Editing a minibinder against a glycine cleavage H protein

A loop tyrosine stands beside the target strand with which this binder pairs. The target is the lipoyl-binding domain of the glycine cleavage system H protein from Nostoc sp., and the binder is a 70-residue miniprotein. Nothing here was measured: structures and outcomes alike are computed.

Target sequence: IATIGITEFAVDQLGDVVFLELPDIGDLLTKGDTFGSIESVKAVENLNAPITGTVVERNEILVESPEAVADDPYGEGWFLKVR

Starting binder: GFYYKIRAIVDAPSPKGIDATWVLFEGEDLDDVRKQAKDFIDSAKAMLGDYIVSIEVEMSRSPSEKDLNQ

Folding the sequences together gives this model.
């Protein structure tokens, strides 16, 4: 199983995150393709899939409070778990 | 046995969205976890090339719960 998130580098470039759009459980990610989007006060950016796999978990807490990604991007700020 | 975790962290300011991602691979089969991490890193190098600022890898292991129950 693999867990996916964005790095502190990406969080610093985005600034204040206000919206996070992620695929549903059961959706297929294909590496290199857009799998979702992230909106900050500066911009809306596509999220590019780092691996291929099927979504088995979404971080619903983060989707409901996207600004929290900046607090712990490598821990509580995870996006998806894929198989 | 052991439970293995490998986190690969790729920092890249891509012109086409967010490519600065990390992936945590985990499982009981070390060869499988290593292969997944290597495949991700190789793919990231092929796709992002000169945009990559850094690649970091963190590794750990812990006793498997299966062994604790034997």
């Amino acid at each position: 199983i693999a867990t996916i998130g964005i790095t502190e580098f990406a969080v610093d470039q985005l600034g204040d995150v206000v919206f996070l759009e992620l695929p549903d459980i059961g959706d297929l990610l294909t590496k290199g393709d857009t799998f979702g989007s992230i909106e900050s006060v500066k911009a809306v950016e596509n999220l590019n899939a780092p691996i291929t796999g099927t979504v088995v978990e979404r971080n619903e807490i983060l989707v409901e409070s996207p600004e929290a990604v900046a607090d712990d991007p490598y821990g509580e700020g995870w996006f998806l778990k894929v198989r | 046995g052991f439970y293995y975790k490998i986190r690969a962290i790729v920092d890249a300011p891509s012109p086409k969205g967010i490519d600065a991602t990390w992936v945590l691979f985990e499982g009981e089969d070390l060869d499988d976890v290593r292969k997944q991490a290597k495949d991700f890193i190789d793919s990231a190098k092929a796709m992002l090339g000169d945009y990559i600022v850094s690649i970091e890898v963190e590794m750990s292991r812990s006793p498997s719960e299966k062994d604790l129950n034997q």

The binder's second strand makes backbone hydrogen bonds to target I1, T3, G5 and T7. Its first strand lies against target Y74 and F9, the intervening loop pairs with target N46 and N48, and its helix covers target P50 and I51. Every edit is in the binder, and each variant is compared with the template, the best design so far.

We begin with D19N/T21H/F40V. Loop residue D19 hydrogen-bonds to target N48, second-strand T21 rests on target P50, and helical F40 meets target P50 and I51. If these edits are introduced, binding is predicted to stay about the same. N19 keeps the hydrogen bond, H21 adds one to the backbone of target N48, and V40 retains both partners, while binder I9 and P13 lose their packing. Gains and losses may cancel, and the template stands.

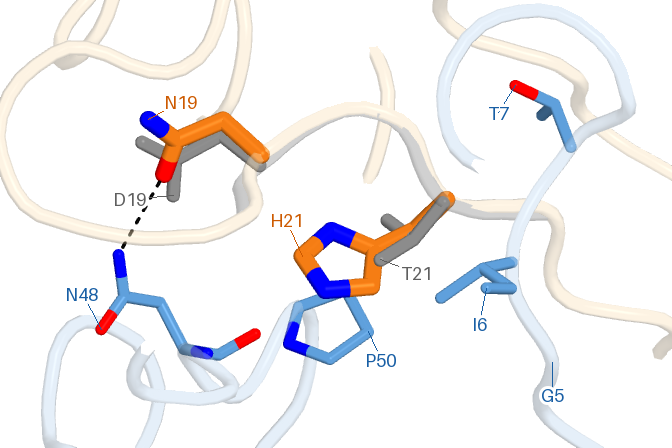
T21H and D19N near target N48 and P50, with old side chains gray, new ones orange and target residues blue. Dashes in these pictures mark polar contacts in a single prediction; some don't hold up in repeat predictions, and the text doesn't count them.

T21W alone replaces the threonine on target P50 with an indole. It renders the binder slightly more potent in prediction, and this variant becomes the template. W21 reaches target I4, G5, I6, F35, L47, N48, P50 and F79 and hydrogen-bonds to the N48 backbone. Burying nonpolar surface may help, though the return on so much contact is small.

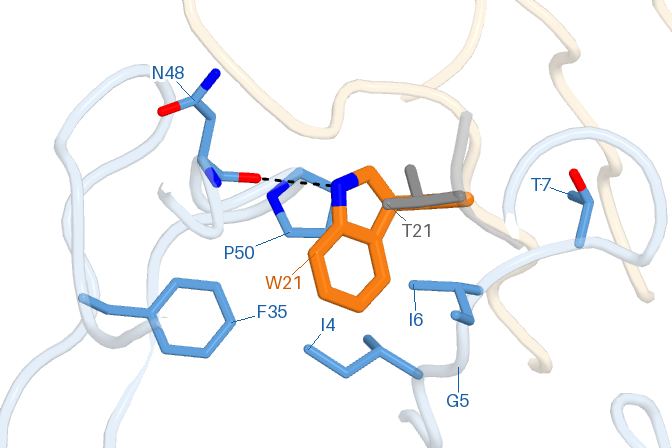
T21W among target I4, I6, F35, N48 and P50.

In R7M/W22G/D39Y, first-strand R7 was bonded to the backbone of target Y74, and helical D39 had no lasting partner. Second-strand W22 lay against target T3 through T7, P73, Y74 and W78. The combination probably impairs binding, by the calculation, and is dropped. G22 keeps only the backbone pairing with target G5, M7 grazes target Y74, and Y39 stays clear. Losing the indole is the likeliest cost, though it is not isolated here.

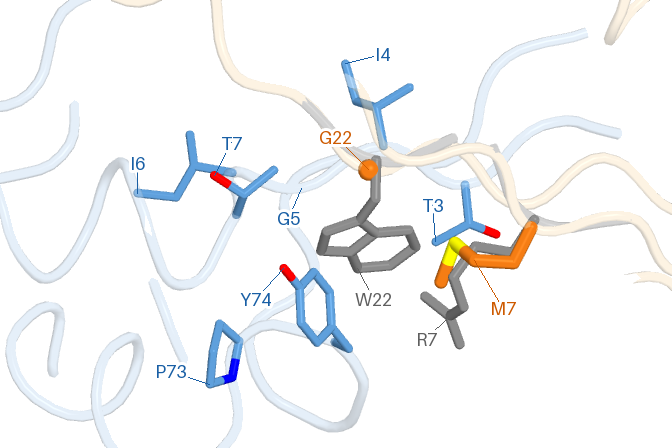
W22G and R7M beside target G5, P73 and Y74.

K16L/D19Q/W22V alters two loop residues that hydrogen-bond to target N48, along with the same tryptophan. With these edits, binding is expected to weaken, so the template stays. L16 and Q19 only brush the target, and V22 reaches just target G5, I6 and Y74. Valine suits a strand but cannot span an indole's space; the loosened loop could also contribute.

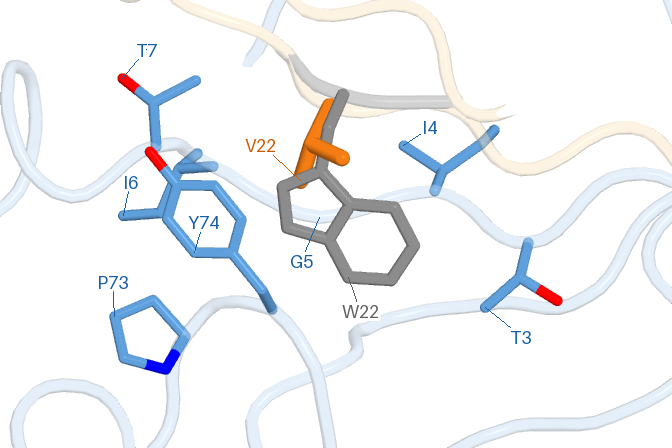
W22V with target G5, I6, P73 and Y74.

P13V/W21V/P63I changes a first-strand proline lying on target F9, the widely engaged W21, and a loop proline outside the interface. It renders the modelled binder more potent, and all three edits are carried forward. V13 still meets target F9, V21 touches only target P50, and I63 finds no partner. Contacts do not explain the gain. Two valines may favor the strand conformation, particularly where one replaces proline.

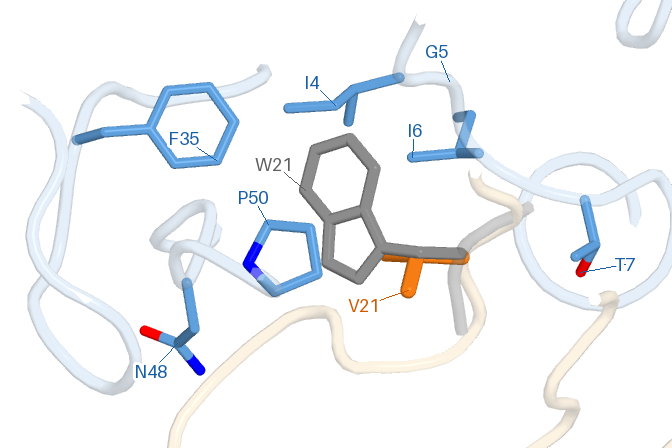
W21V near target I6, F35, N48 and P50.

Next comes D11M/V21I/L24H. First-strand D11 hydrogen-bonds to target T7, V21 sits on target P50, and L24 pairs through its backbone with target T3. The prediction is that the set greatly impairs binding, and it is discarded. I21 and H24 preserve the old contacts, but M11 lies against target T7 and F9 without the hydrogen bond, and binder R7 and I9 let go of target Y74. No single edit can be blamed.

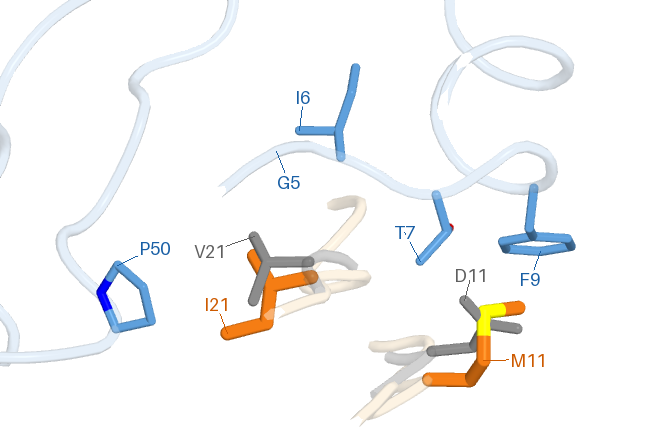
D11M and V21I with target T7, F9 and P50.

W22Y puts a phenol where the indole spans target G5, P73, Y74 and their neighbors. If it is introduced, computed binding stays about the same, and the template keeps W22. Y22 loses target T3 and W78 but retains most of the packing and a hydrogen bond to the backbone of target P73. A large aromatic ring bearing a donor seems sufficient.

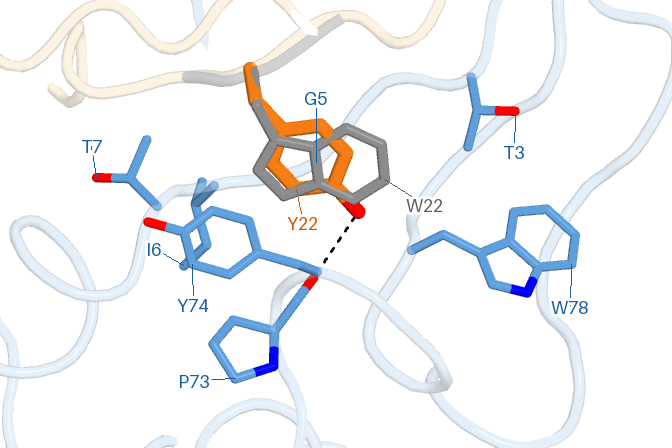
W22Y among target T3, P73, Y74 and W78.

Y3H/R34M/K45R changes one first-strand and two helical residues, none in sustained contact with the target. It renders the binder slightly more potent by prediction, giving a new template. The replacements also stay off the target, so the contacts offer no explanation.

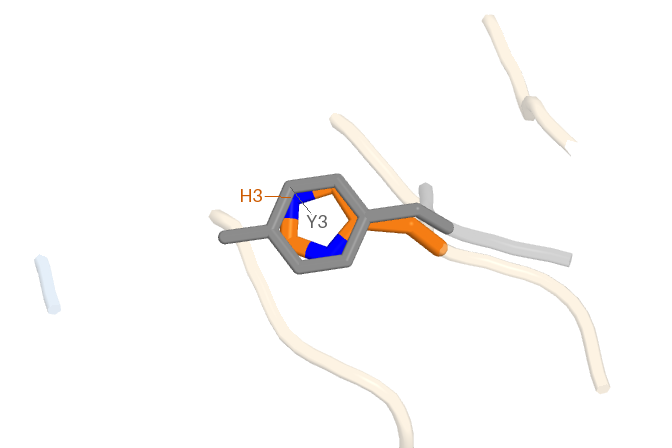
Y3H, with no target residue near enough to draw.

V21T/L24I/R45K edits the valine on target P50, the leucine paired with target T3, and the helical arginine away from the interface. It probably makes no difference to modelled binding and is not kept. T21 and I24 hold the same partners, and threonine, β-branched like valine, should fit a strand. Binder R7 releases target Y74 without an evident net cost.

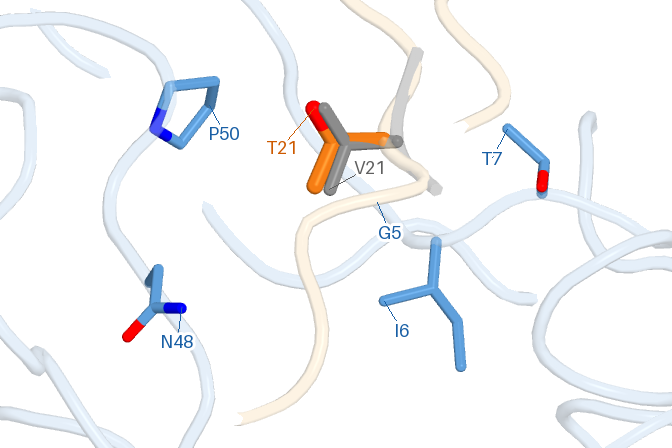
V21T near target I6, N48 and P50.

D11M now comes alone, replacing the aspartate that hydrogen-bonds to target T7 and leans on target F9. If it is introduced, binding is predicted to weaken, so D11 stays. Methionine touches both residues but loses the bond, suggesting that a good acceptor matters more here than nonpolar bulk. The steeper fall with D11M/V21I/L24H hints that its other edits added harm.

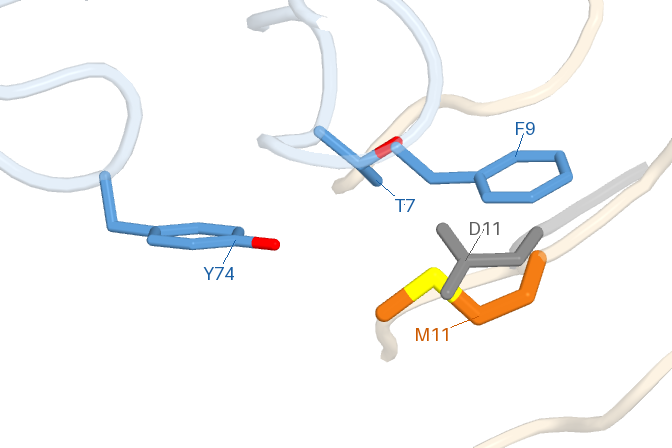
D11M beside target T7, F9 and Y74.

R7V/W22T/L24Y replaces two side chains that contact target Y74, plus the leucine opposite target T3. It leaves the binder far less potent in the calculation and is set aside. V7 disengages, and T22 keeps only its backbone pairing and contact with target Y74. Y24 gains packing against target T3 and Y74 and a bond to the Y74 backbone, apparently too little to offset the missing indole and the contacts shed by binder K16 and I18.

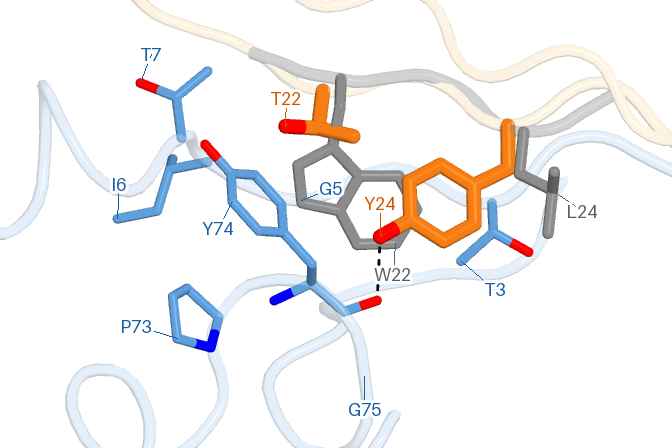
W22T and L24Y near target T3, P73 and Y74.

L24I by itself changes a residue that engages target T3 only through its backbone. It probably makes no difference to predicted binding, and L24 remains. Isoleucine preserves the pairing, as expected of a good strand former. Binder R7 again leaves target Y74, so that contact looks dispensable.

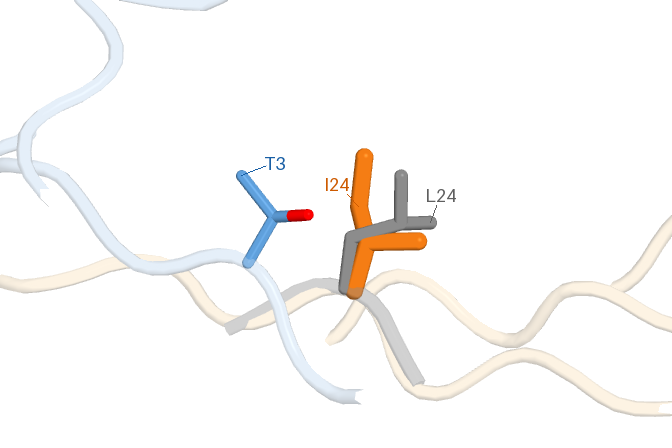
L24I opposite target T3.

M34R/K38E/E56T alters charges on the helix and third strand, at positions with no regular target partner. With it, binding is expected to stay about the same, and the template is unchanged. The new side chains remain outside the interface, which presumably explains the indifference, although binder V53 picks up target F9.

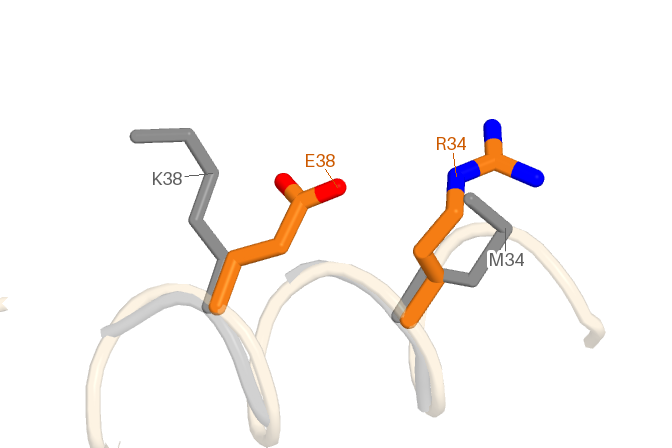
M34R and K38E, with no target residue close enough to show.

In D11Y/A12L/W22Q, D11 was bonded to target T7, its neighbor A12 skimmed target F9 and Q13, and W22 filled the space beside target P73 and Y74. The edits render the modelled binder far less potent and are not adopted. Y11 loses target T7 and F9, and L12 hardly reaches F9. Q22 still hydrogen-bonds to the backbone of target P73 but packs only against Y74. A donor without a ring may be inadequate, though the loss at binder position 11 probably contributes.

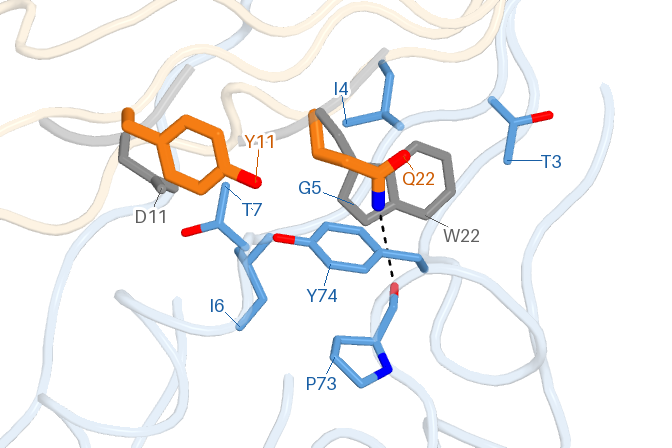
W22Q and D11Y with target T7, P73 and Y74.

The best design overall carries Y3H/P13V/T21V/R34M/K45R/P63I and is predicted, with a confidently modelled interface, to bind far better than the start.

Final binder: GFHYKIRAIVDAVSPKGIDAVWVLFEGEDLDDVMKQAKDFIDSARAMLGDYIVSIEVEMSRSISEKDLNQ

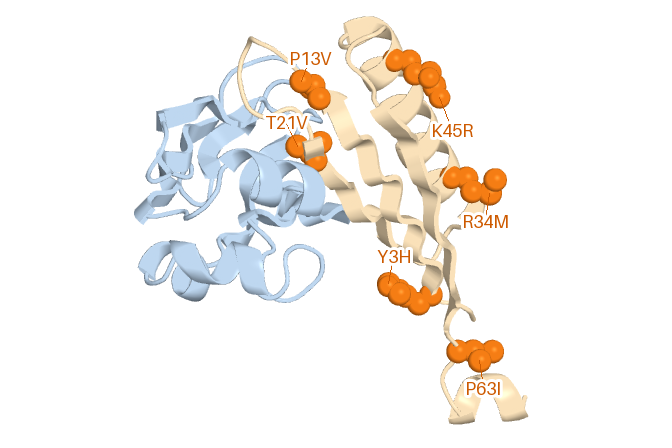
The final complex, with the target pale blue, the binder pale orange and side chains that differ from the start as orange spheres.

The predictions favor a binder that pairs its A20, W22, L24 and E26 backbone along the target's first strand. Binder position 22 wants tryptophan or tyrosine against target P73 and Y74; every variant with a smaller, nonaromatic residue there fares worse, though always alongside other edits. Position 11 favors aspartate, hydrogen-bonded to target T7, over methionine.

Around these, the best model has valines at binder positions 13 and 21, on target F9 and P50, and nonpolar packing from binder I18, V23, F25 and F40. Position 21 needs no great bulk, and position 24 accepts leucine or isoleucine, whereas histidine and tyrosine there appear only in much poorer variants. The predictions argue against giving up the aromatic ring at 22 or the acceptor at 11, and against judging a side chain by the extent of its contacts alone.